Nanobody design against Culicoides sonorensis CSON002121

This site on CSON002121, a protein of the midge Culicoides sonorensis, poses a problem of mixed chemistry. Acidic side chains, asparagines and exposed backbone lie beside small hydrophobic patches. A binder has to cover the nonpolar surface while replacing the water it strips from the polar groups. The binder here is a 120-residue nanobody (VHH). All structures and binding outcomes below come from computational prediction, and none has been measured.

Target sequence: MFTSHLFTPEINDVRFNIRVLGMTDSYFIYIGQSECEIFDSLALAMKVPSNNEVVKTTIIESGDSTAEDIAFKLTKKLGKPVYLSCSGIEDRLVIQPGVINYIFNEVVPKLT

Starting nanobody: EVQLAESGGGLVEPGGSLRLSCAASGRTSIINIMGWGRQAPGKQRELVATIDEDGDTYYVDSVKGRFTISRDNAKNTVYLQMNSLKPEDTAVYYCNALVRLTSPRFQYSWGQGTQVTVSS

In silico complex, binder last:
Amino acid sequence: MFTSHLFTPEINDVRFNIRVLGMTDSYFIYIGQSECEIFDSLALAMKVPSNNEVVKTTIIESGDSTAEDIAFKLTKKLGKPVYLSCSGIEDRLVIQPGVINYIFNEVVPKLT
Amino acid sequence: EVQLAESGGGLVEPGGSLRLSCAASGRTSIINIMGWGRQAPGKQRELVATIDEDGDTYYVDSVKGRFTISRDNAKNTVYLQMNSLKPEDTAVYYCNALVRLTSPRFQYSWGQGTQVTVSS
Repeated sequence: MFTSHLFTPEINDVRFNIRVLGMTDSYFIYIGQSECEIFDSLALAMKVPSNNEVVKTTIIESGDSTAEDIAFKLTKKLGKPVYLSCSGIEDRLVIQPGVINYIFNEVVPKLT
Repeated sequence: EVQLAESGGGLVEPGGSLRLSCAASGRTSIINIMGWGRQAPGKQRELVATIDEDGDTYYVDSVKGRFTISRDNAKNTVYLQMNSLKPEDTAVYYCNALVRLTSPRFQYSWGQGTQVTVSS
């Protein structure tokens, strides 16, 4: 069974699309700016069955670890593998913290 | 509307400690996340630490293990405990808050800043 969600937060006058595909035992999440969605990163985070540690890996390299770090946090919270792609959230001062906060306060509750 | 007031800055020797406070006032029920940024002379403002409504924290690597952010939700106040201070921590420290305007719109509010100087 597959589920699909779209969230469109606006942070400091910038609108984002957060697209969530719920799959049987995993999530795919895309984060990008509404006016310019780019798919140039992809990370996976998952729990190791033997000890429940969360590990993260890069599937499509983007030059920083933003997608990996967000996927890691989401897998720790959701308990399921998370595939995550993001673009347009490089500003670590305000945009990235704001997007992450929105995801955990508004997106995650709709998934559980 | 939210107003932020920082306090606790000052002059301290290397290795010393300071505790910054930031009191939020006004429509504080719309605050989601609070945090601290800093700006050294001639440099861009950078993130230092954040804390959300649930108490989950984030720190930039250069301050991990030395700085601790905490929040008193009853007082709408965030604190930054700064230990083992180094000359490179010298900056104006700014409090910020992510505030909800109308769902799903959010905007950051910033305080006026407090000077921290680490010097012998």

Residues are numbered sequentially along each chain, with no antibody numbering scheme. The site comprises a target loop from P9 to D13, a second loop from R92 to V94, and a helical stretch carrying P97, G98, N101, Y102, N105 and E106. In the starting model, the nanobody's CDR3 runs along the first loop and reaches the helix, CDR1 touches the helix, and framework residues cover the second loop. Each variant is made from the best design so far and compared with it.

1. The Y108Q mutant should bind the target far less avidly than the starting design. In the nanobody's CDR3, Y108 packs against target V94 and hydrogen-bonds to the backbone of target V94 and G98, while its own backbone bonds to target N12. With glutamine, no reliable binding pose emerges. Glutamine can form hydrogen bonds, but it probably cannot replace a rigid ring that both covers a hydrophobic residue and positions a hydroxyl. Y108 stays.

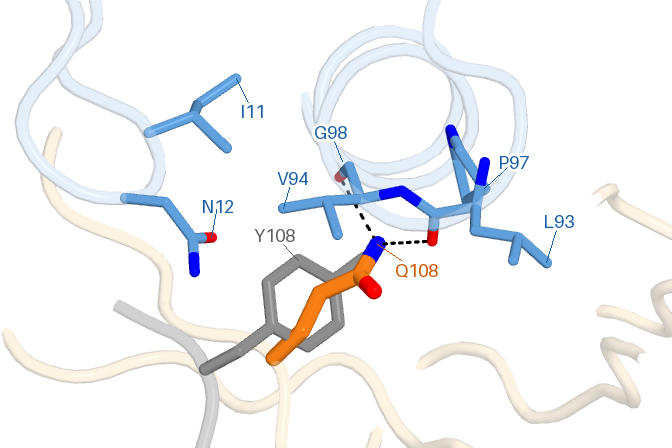
Y108Q near target N12, V94 and G98, with the old side chain in gray, the new one in orange and target residues in blue. Here and below, any dashes link polar atoms that lie close in one sampled model; the description keeps to bonds found in a majority of the models.

2. The predicted outcome of P104T is a more stable complex. In CDR3, proline rests against target T8 and P9 and makes a backbone-to-backbone hydrogen bond with target E10. Threonine gives up the packing but keeps the bond, and N32 in the nanobody's CDR1 gains a hydrogen bond to target N101. Removing proline's ring constraint may let the nanobody settle more comfortably on the site. The edit is carried forward.

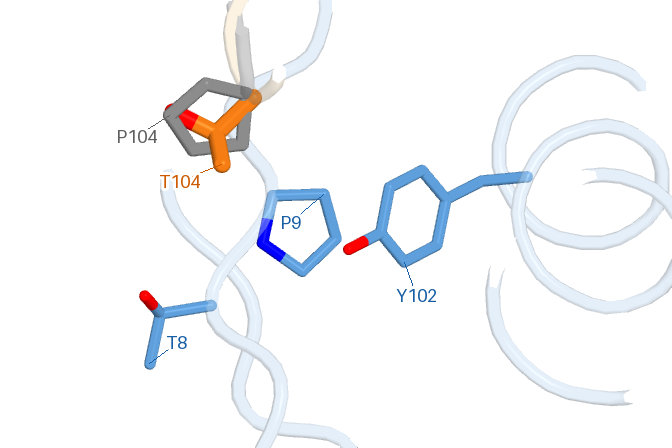
P104T with target T8, P9 and Y102.

3. Under the Q107K variant, interaction with the target is expected to be essentially unaffected. This CDR3 glutamine only grazes target N12 and D13. Lysine forms a salt bridge with D13, but the bond from nanobody N32 to target N101 disappears. The two changes may cancel, or the new ion pair may be worth little because both charges are already well served by water. Q107 is retained.

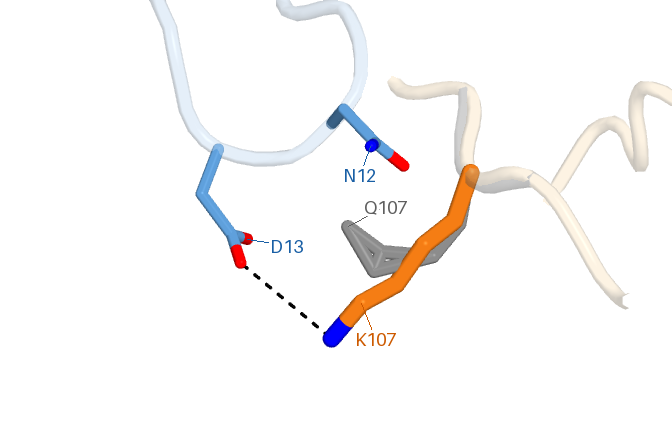
Q107K with target N12 and D13.

4. Relative to the best design so far, F106D makes the predicted interaction much weaker. The CDR3 phenylalanine packs on target I11 and Y102, and its backbone pairs with that of target E10 and N12. The aspartate variant has no dependable pose. A likely reason is that it removes a large nonpolar surface and puts a negative charge in a partly hydrophobic space, within an already acidic site. The edit is dropped.

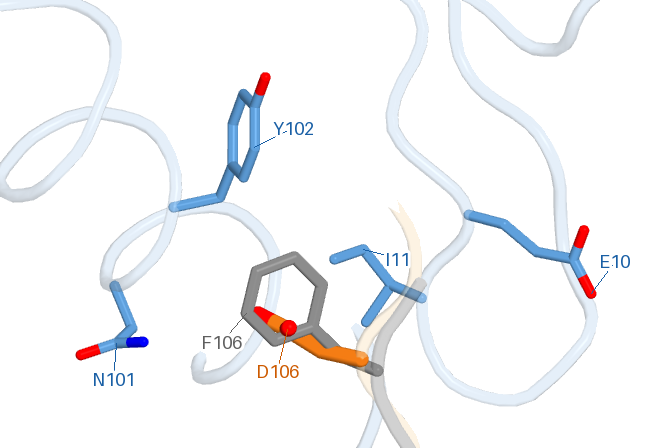
F106D with target E10, I11, N101 and Y102.

5. When D56S is introduced, modelled binding improves. Position 56 lies in CDR2, and neither aspartate nor serine makes a consistent contact with the target, so the contacts do not explain the gain. One possibility is that shedding a negative charge eases long-range repulsion from the acidic site. The best design so far now carries P104T+D56S.

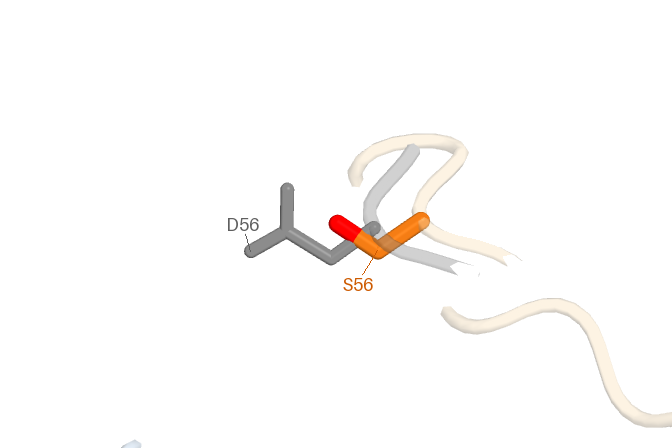
D56S, with no target residue close enough to be drawn.

6. The R105W mutant should bind much less avidly than the best design so far. Both arginine and tryptophan lie against target E10 at this CDR3 position, so packing alone does not account for the loss. Charge is a plausible cause: in the starting model, arginine forms salt bridges with target E10 and D13, which a neutral indole cannot do. R105 stays.

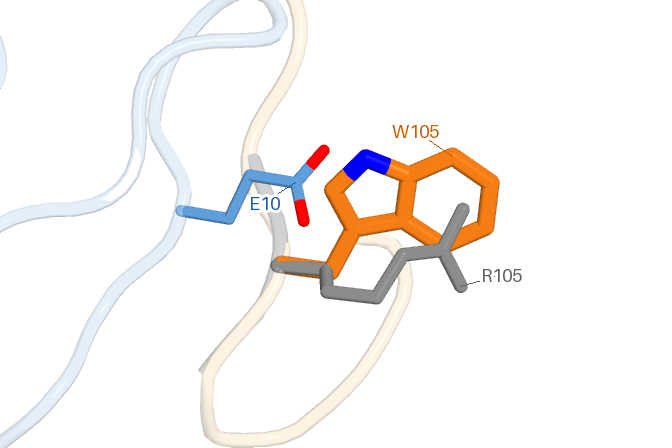
R105W with target E10.

7. L98T is predicted to destabilize the complex severely. In CDR3, leucine packs against N101 on the target helix, whereas the threonine variant cannot be placed on the target with confidence. Threonine is shorter, more polar and branched closer to the backbone, so it may fail to fill the space against the helix or to support the shape of CDR3. Leucine is kept.

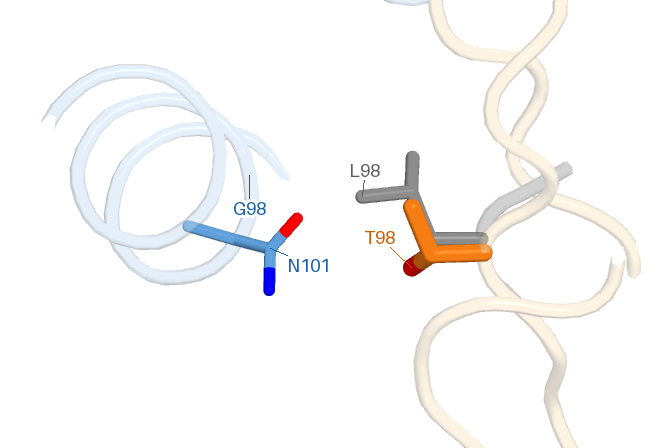
L98T, laid onto the earlier design's pose, with target G98 and N101.

8. With D52Q, the modelled interaction is disfavoured. This CDR2 aspartate sits at the edge of the interface, just brushing target N101. The longer glutamine also reaches target N105, but touches both only lightly. Meanwhile, nanobody N32 loses its bond to target N101, and nanobody F106 loses its packing on target I11. The cost appears to be indirect, through disturbance of other contacts. The edit is not kept.

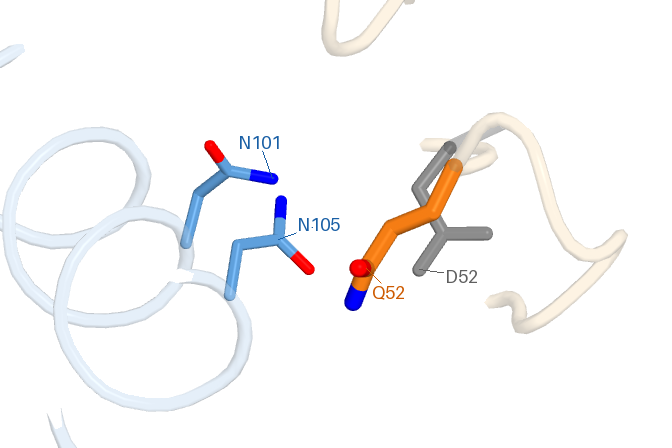
D52Q with target N101 and N105.

9. Compared with the best design so far, R105F makes the computed interaction far weaker. Phenylalanine still packs on target E10, as the CDR3 arginine does, but the nanobody shifts on the target. Two different aromatic residues have now fared badly here, which suggests that this acidic loop prefers a flexible, positively charged partner to a ring. Arginine remains.

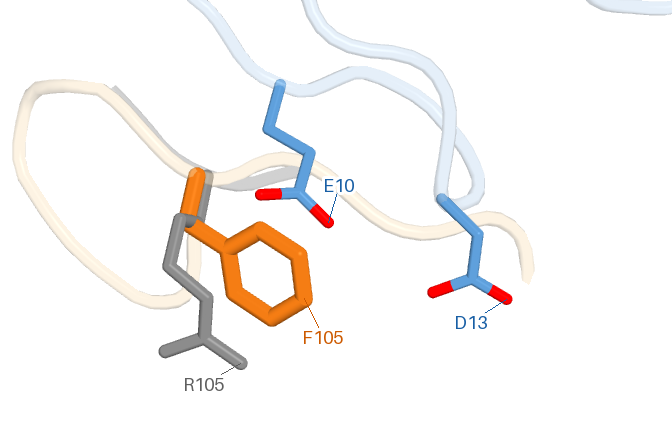
R105F with target E10 and D13.

10. When R100P is introduced, predicted binding declines sharply. The CDR3 arginine forms a salt bridge with E106 on the target helix, while proline makes no lasting target contact. Nanobody I33 gains packing on target P97, but nanobody N32 loses its bond to target N101. The missing ion pair is a likely cause, although proline also restricts the backbone and may distort the loop; this variant cannot separate the two effects. R100 stays.

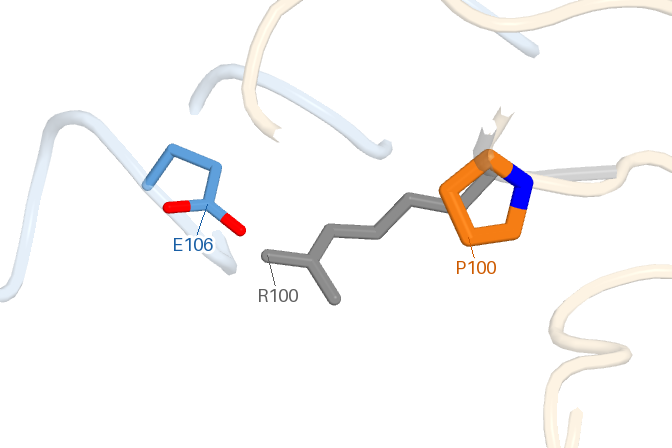
R100P with target E106.

11. The F106Y mutant should bind more avidly than the best design so far. Tyrosine preserves this CDR3 position's backbone bonds to target E10 and N12 and its packing on target I11 and Y102. It also packs on target N101 and E106 and hydrogen-bonds to that glutamate. Nearby, nanobody L98 gains contact with target G98, and nanobody Q107 bonds to target N12. The added hydroxyl seems well suited to a space with hydrophobic walls and a carboxylate at its rim. The edit joins P104T+D56S.

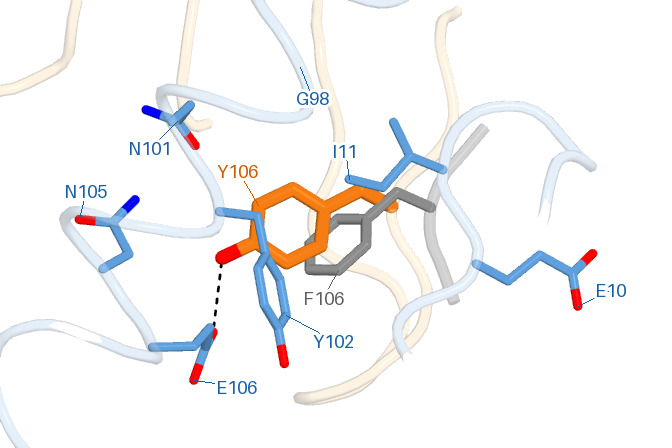
F106Y with target I11, N101, Y102 and E106.

12. The computed outcome of Y106N is a greatly destabilized complex. Tyrosine links the target's first loop to its helix, and with asparagine in its place no trustworthy pose is found. Asparagine is uncharged yet fares much as aspartate did, so charge alone is unlikely to explain the trouble. A short polar side chain probably cannot stand in for the ring. Y106 is retained.

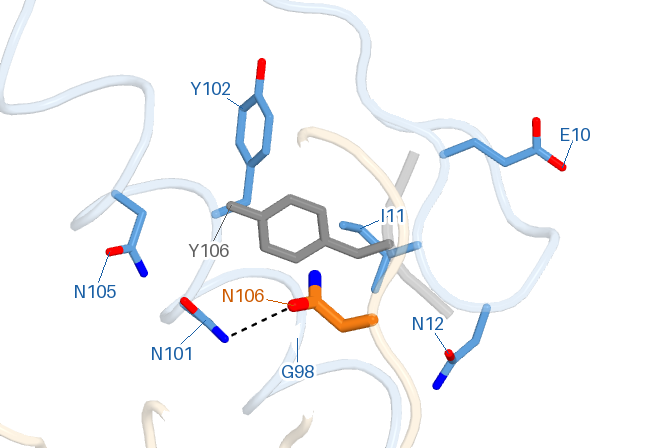
Y106N with target I11, N12, N101 and Y102.

13. Under the Y106L variant, interaction with the target is predicted to be disfavoured. Leucine keeps the backbone bonds to target E10 and N12, but loses tyrosine's packing on target I11, N101, Y102 and E106, along with the hydrogen bond to E106. Hydrophobicity evidently helps to preserve the pose, but leucine seems to lack the reach and flat shape needed to fill the space. The edit is dropped.

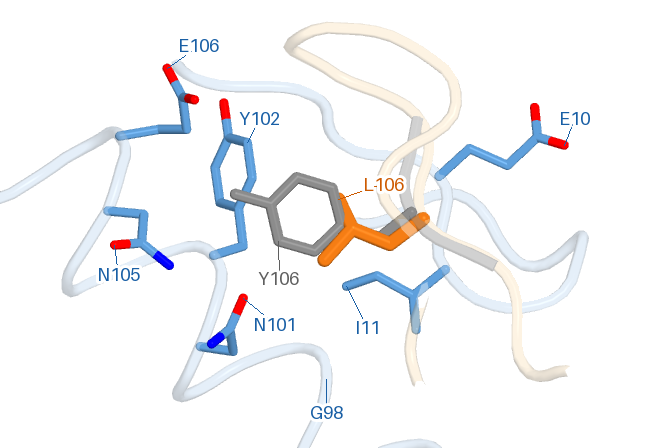
Y106L with target I11, N101, Y102 and E106.

14. Relative to the best design so far, Y106A makes the modelled interaction much weaker. Of tyrosine's contacts, only the backbone bonds to target E10 and N12 survive. The losses also spread: nanobody L98 leaves target G98, Q107 loses its bond to target N12, and Y108 no longer packs on N12. This is a larger setback than with leucine, suggesting that bulk at position 106 also holds the rest of CDR3 against the target. Tyrosine stays.

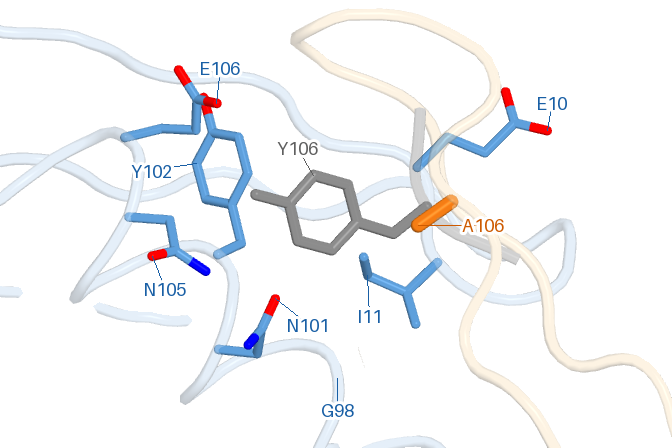
Y106A with target I11, G98, N101, Y102 and E106.

15. When N96W is introduced, expected binding falls steeply. At the base of CDR3, both asparagine and tryptophan make only glancing contact with target L93, so the contacts offer no explanation. The large indole may crowd neighbouring nanobody residues while gaining nothing from the target's leucine. N96 is kept.

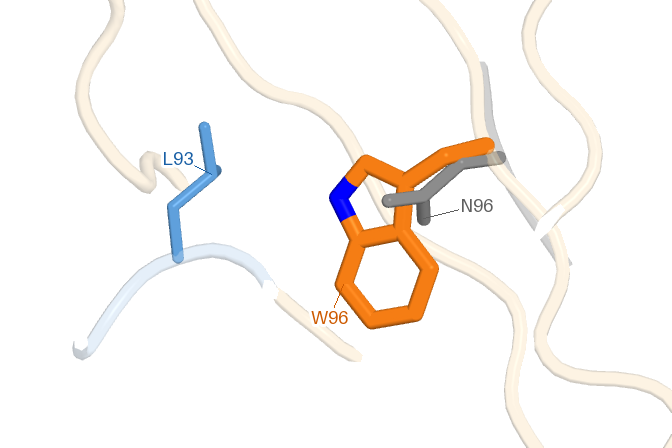
N96W with target L93.

16. The N32D mutant should bind far less avidly than the best design so far. In CDR1, asparagine packs on target N101 and hydrogen-bonds to it, whereas aspartate scarcely reaches it and the pose moves. Nanobody I33 and Y106 lose their packing on target N101, and nanobody R45 leaves target L93. New contacts from nanobody M34, L47 and T50 to target P97, V94 and L93, respectively, do not compensate. The two side chains are nearly the same size, so the likely cause is the exchange of a hydrogen-bond donor for a negative charge. N32 stays.

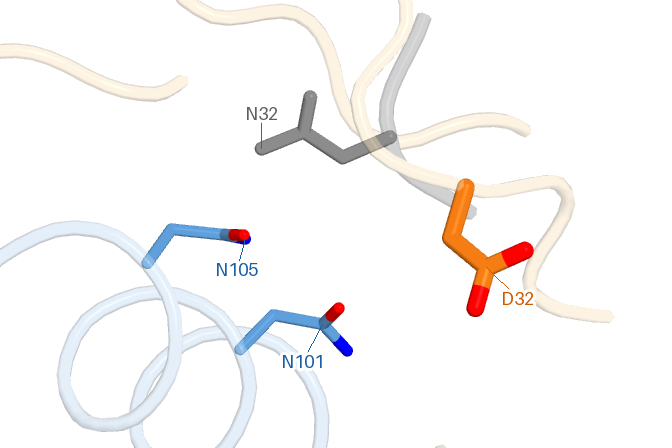
N32D with target N101 and N105.

The best design overall is variant 11, which carries D56S+P104T+F106Y. It has a confidently modelled interface and is predicted to bind far better than the starting nanobody.

Final nanobody: EVQLAESGGGLVEPGGSLRLSCAASGRTSIINIMGWGRQAPGKQRELVATIDEDGSTYYVDSVKGRFTISRDNAKNTVYLQMNSLKPEDTAVYYCNALVRLTSTRYQYSWGQGTQVTVSS

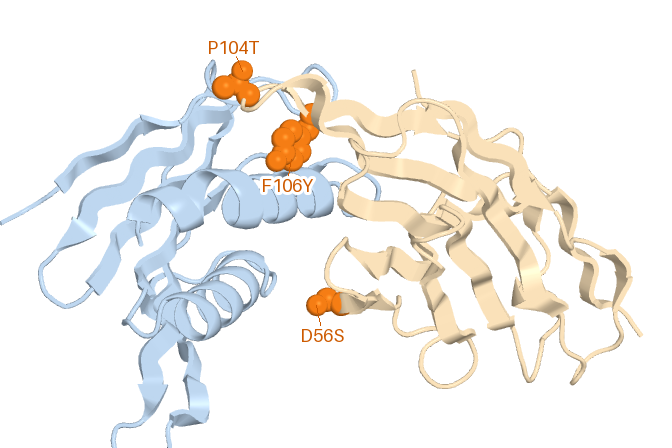
The final complex, with the target in pale blue, the nanobody in pale orange and the side chains that differ from the start as orange spheres.

For this target, the predictions favour a CDR3 that pairs its backbone with target E10 and N12 and presents two aromatic side chains. At nanobody position 106, tyrosine does best, packing between target I11 and Y102 and bonding to target E106. At position 108, tyrosine covers target V94 and bonds to exposed backbone. Arginines at nanobody positions 100 and 105 suit target E106 and E10, respectively. Around target N101, the models prefer leucine at nanobody position 98 and a neutral amide at 32. Threonine is preferred to proline at 104, and serine to aspartate at 56. Framework R45, L47 and W110 cover the target's L93–V94 patch, and nanobody E53 bonds to target N105, though none of these four is varied here.

The predictions argue against shrinking the nanobody's side chains at 98, 106 or 108, adding negative charge at 32 or 106, and placing proline at 100 or an aromatic ring at 105. Larger residues at the marginal positions 52 and 96 are also disfavoured, and an extra salt bridge from 107 brings no predicted benefit.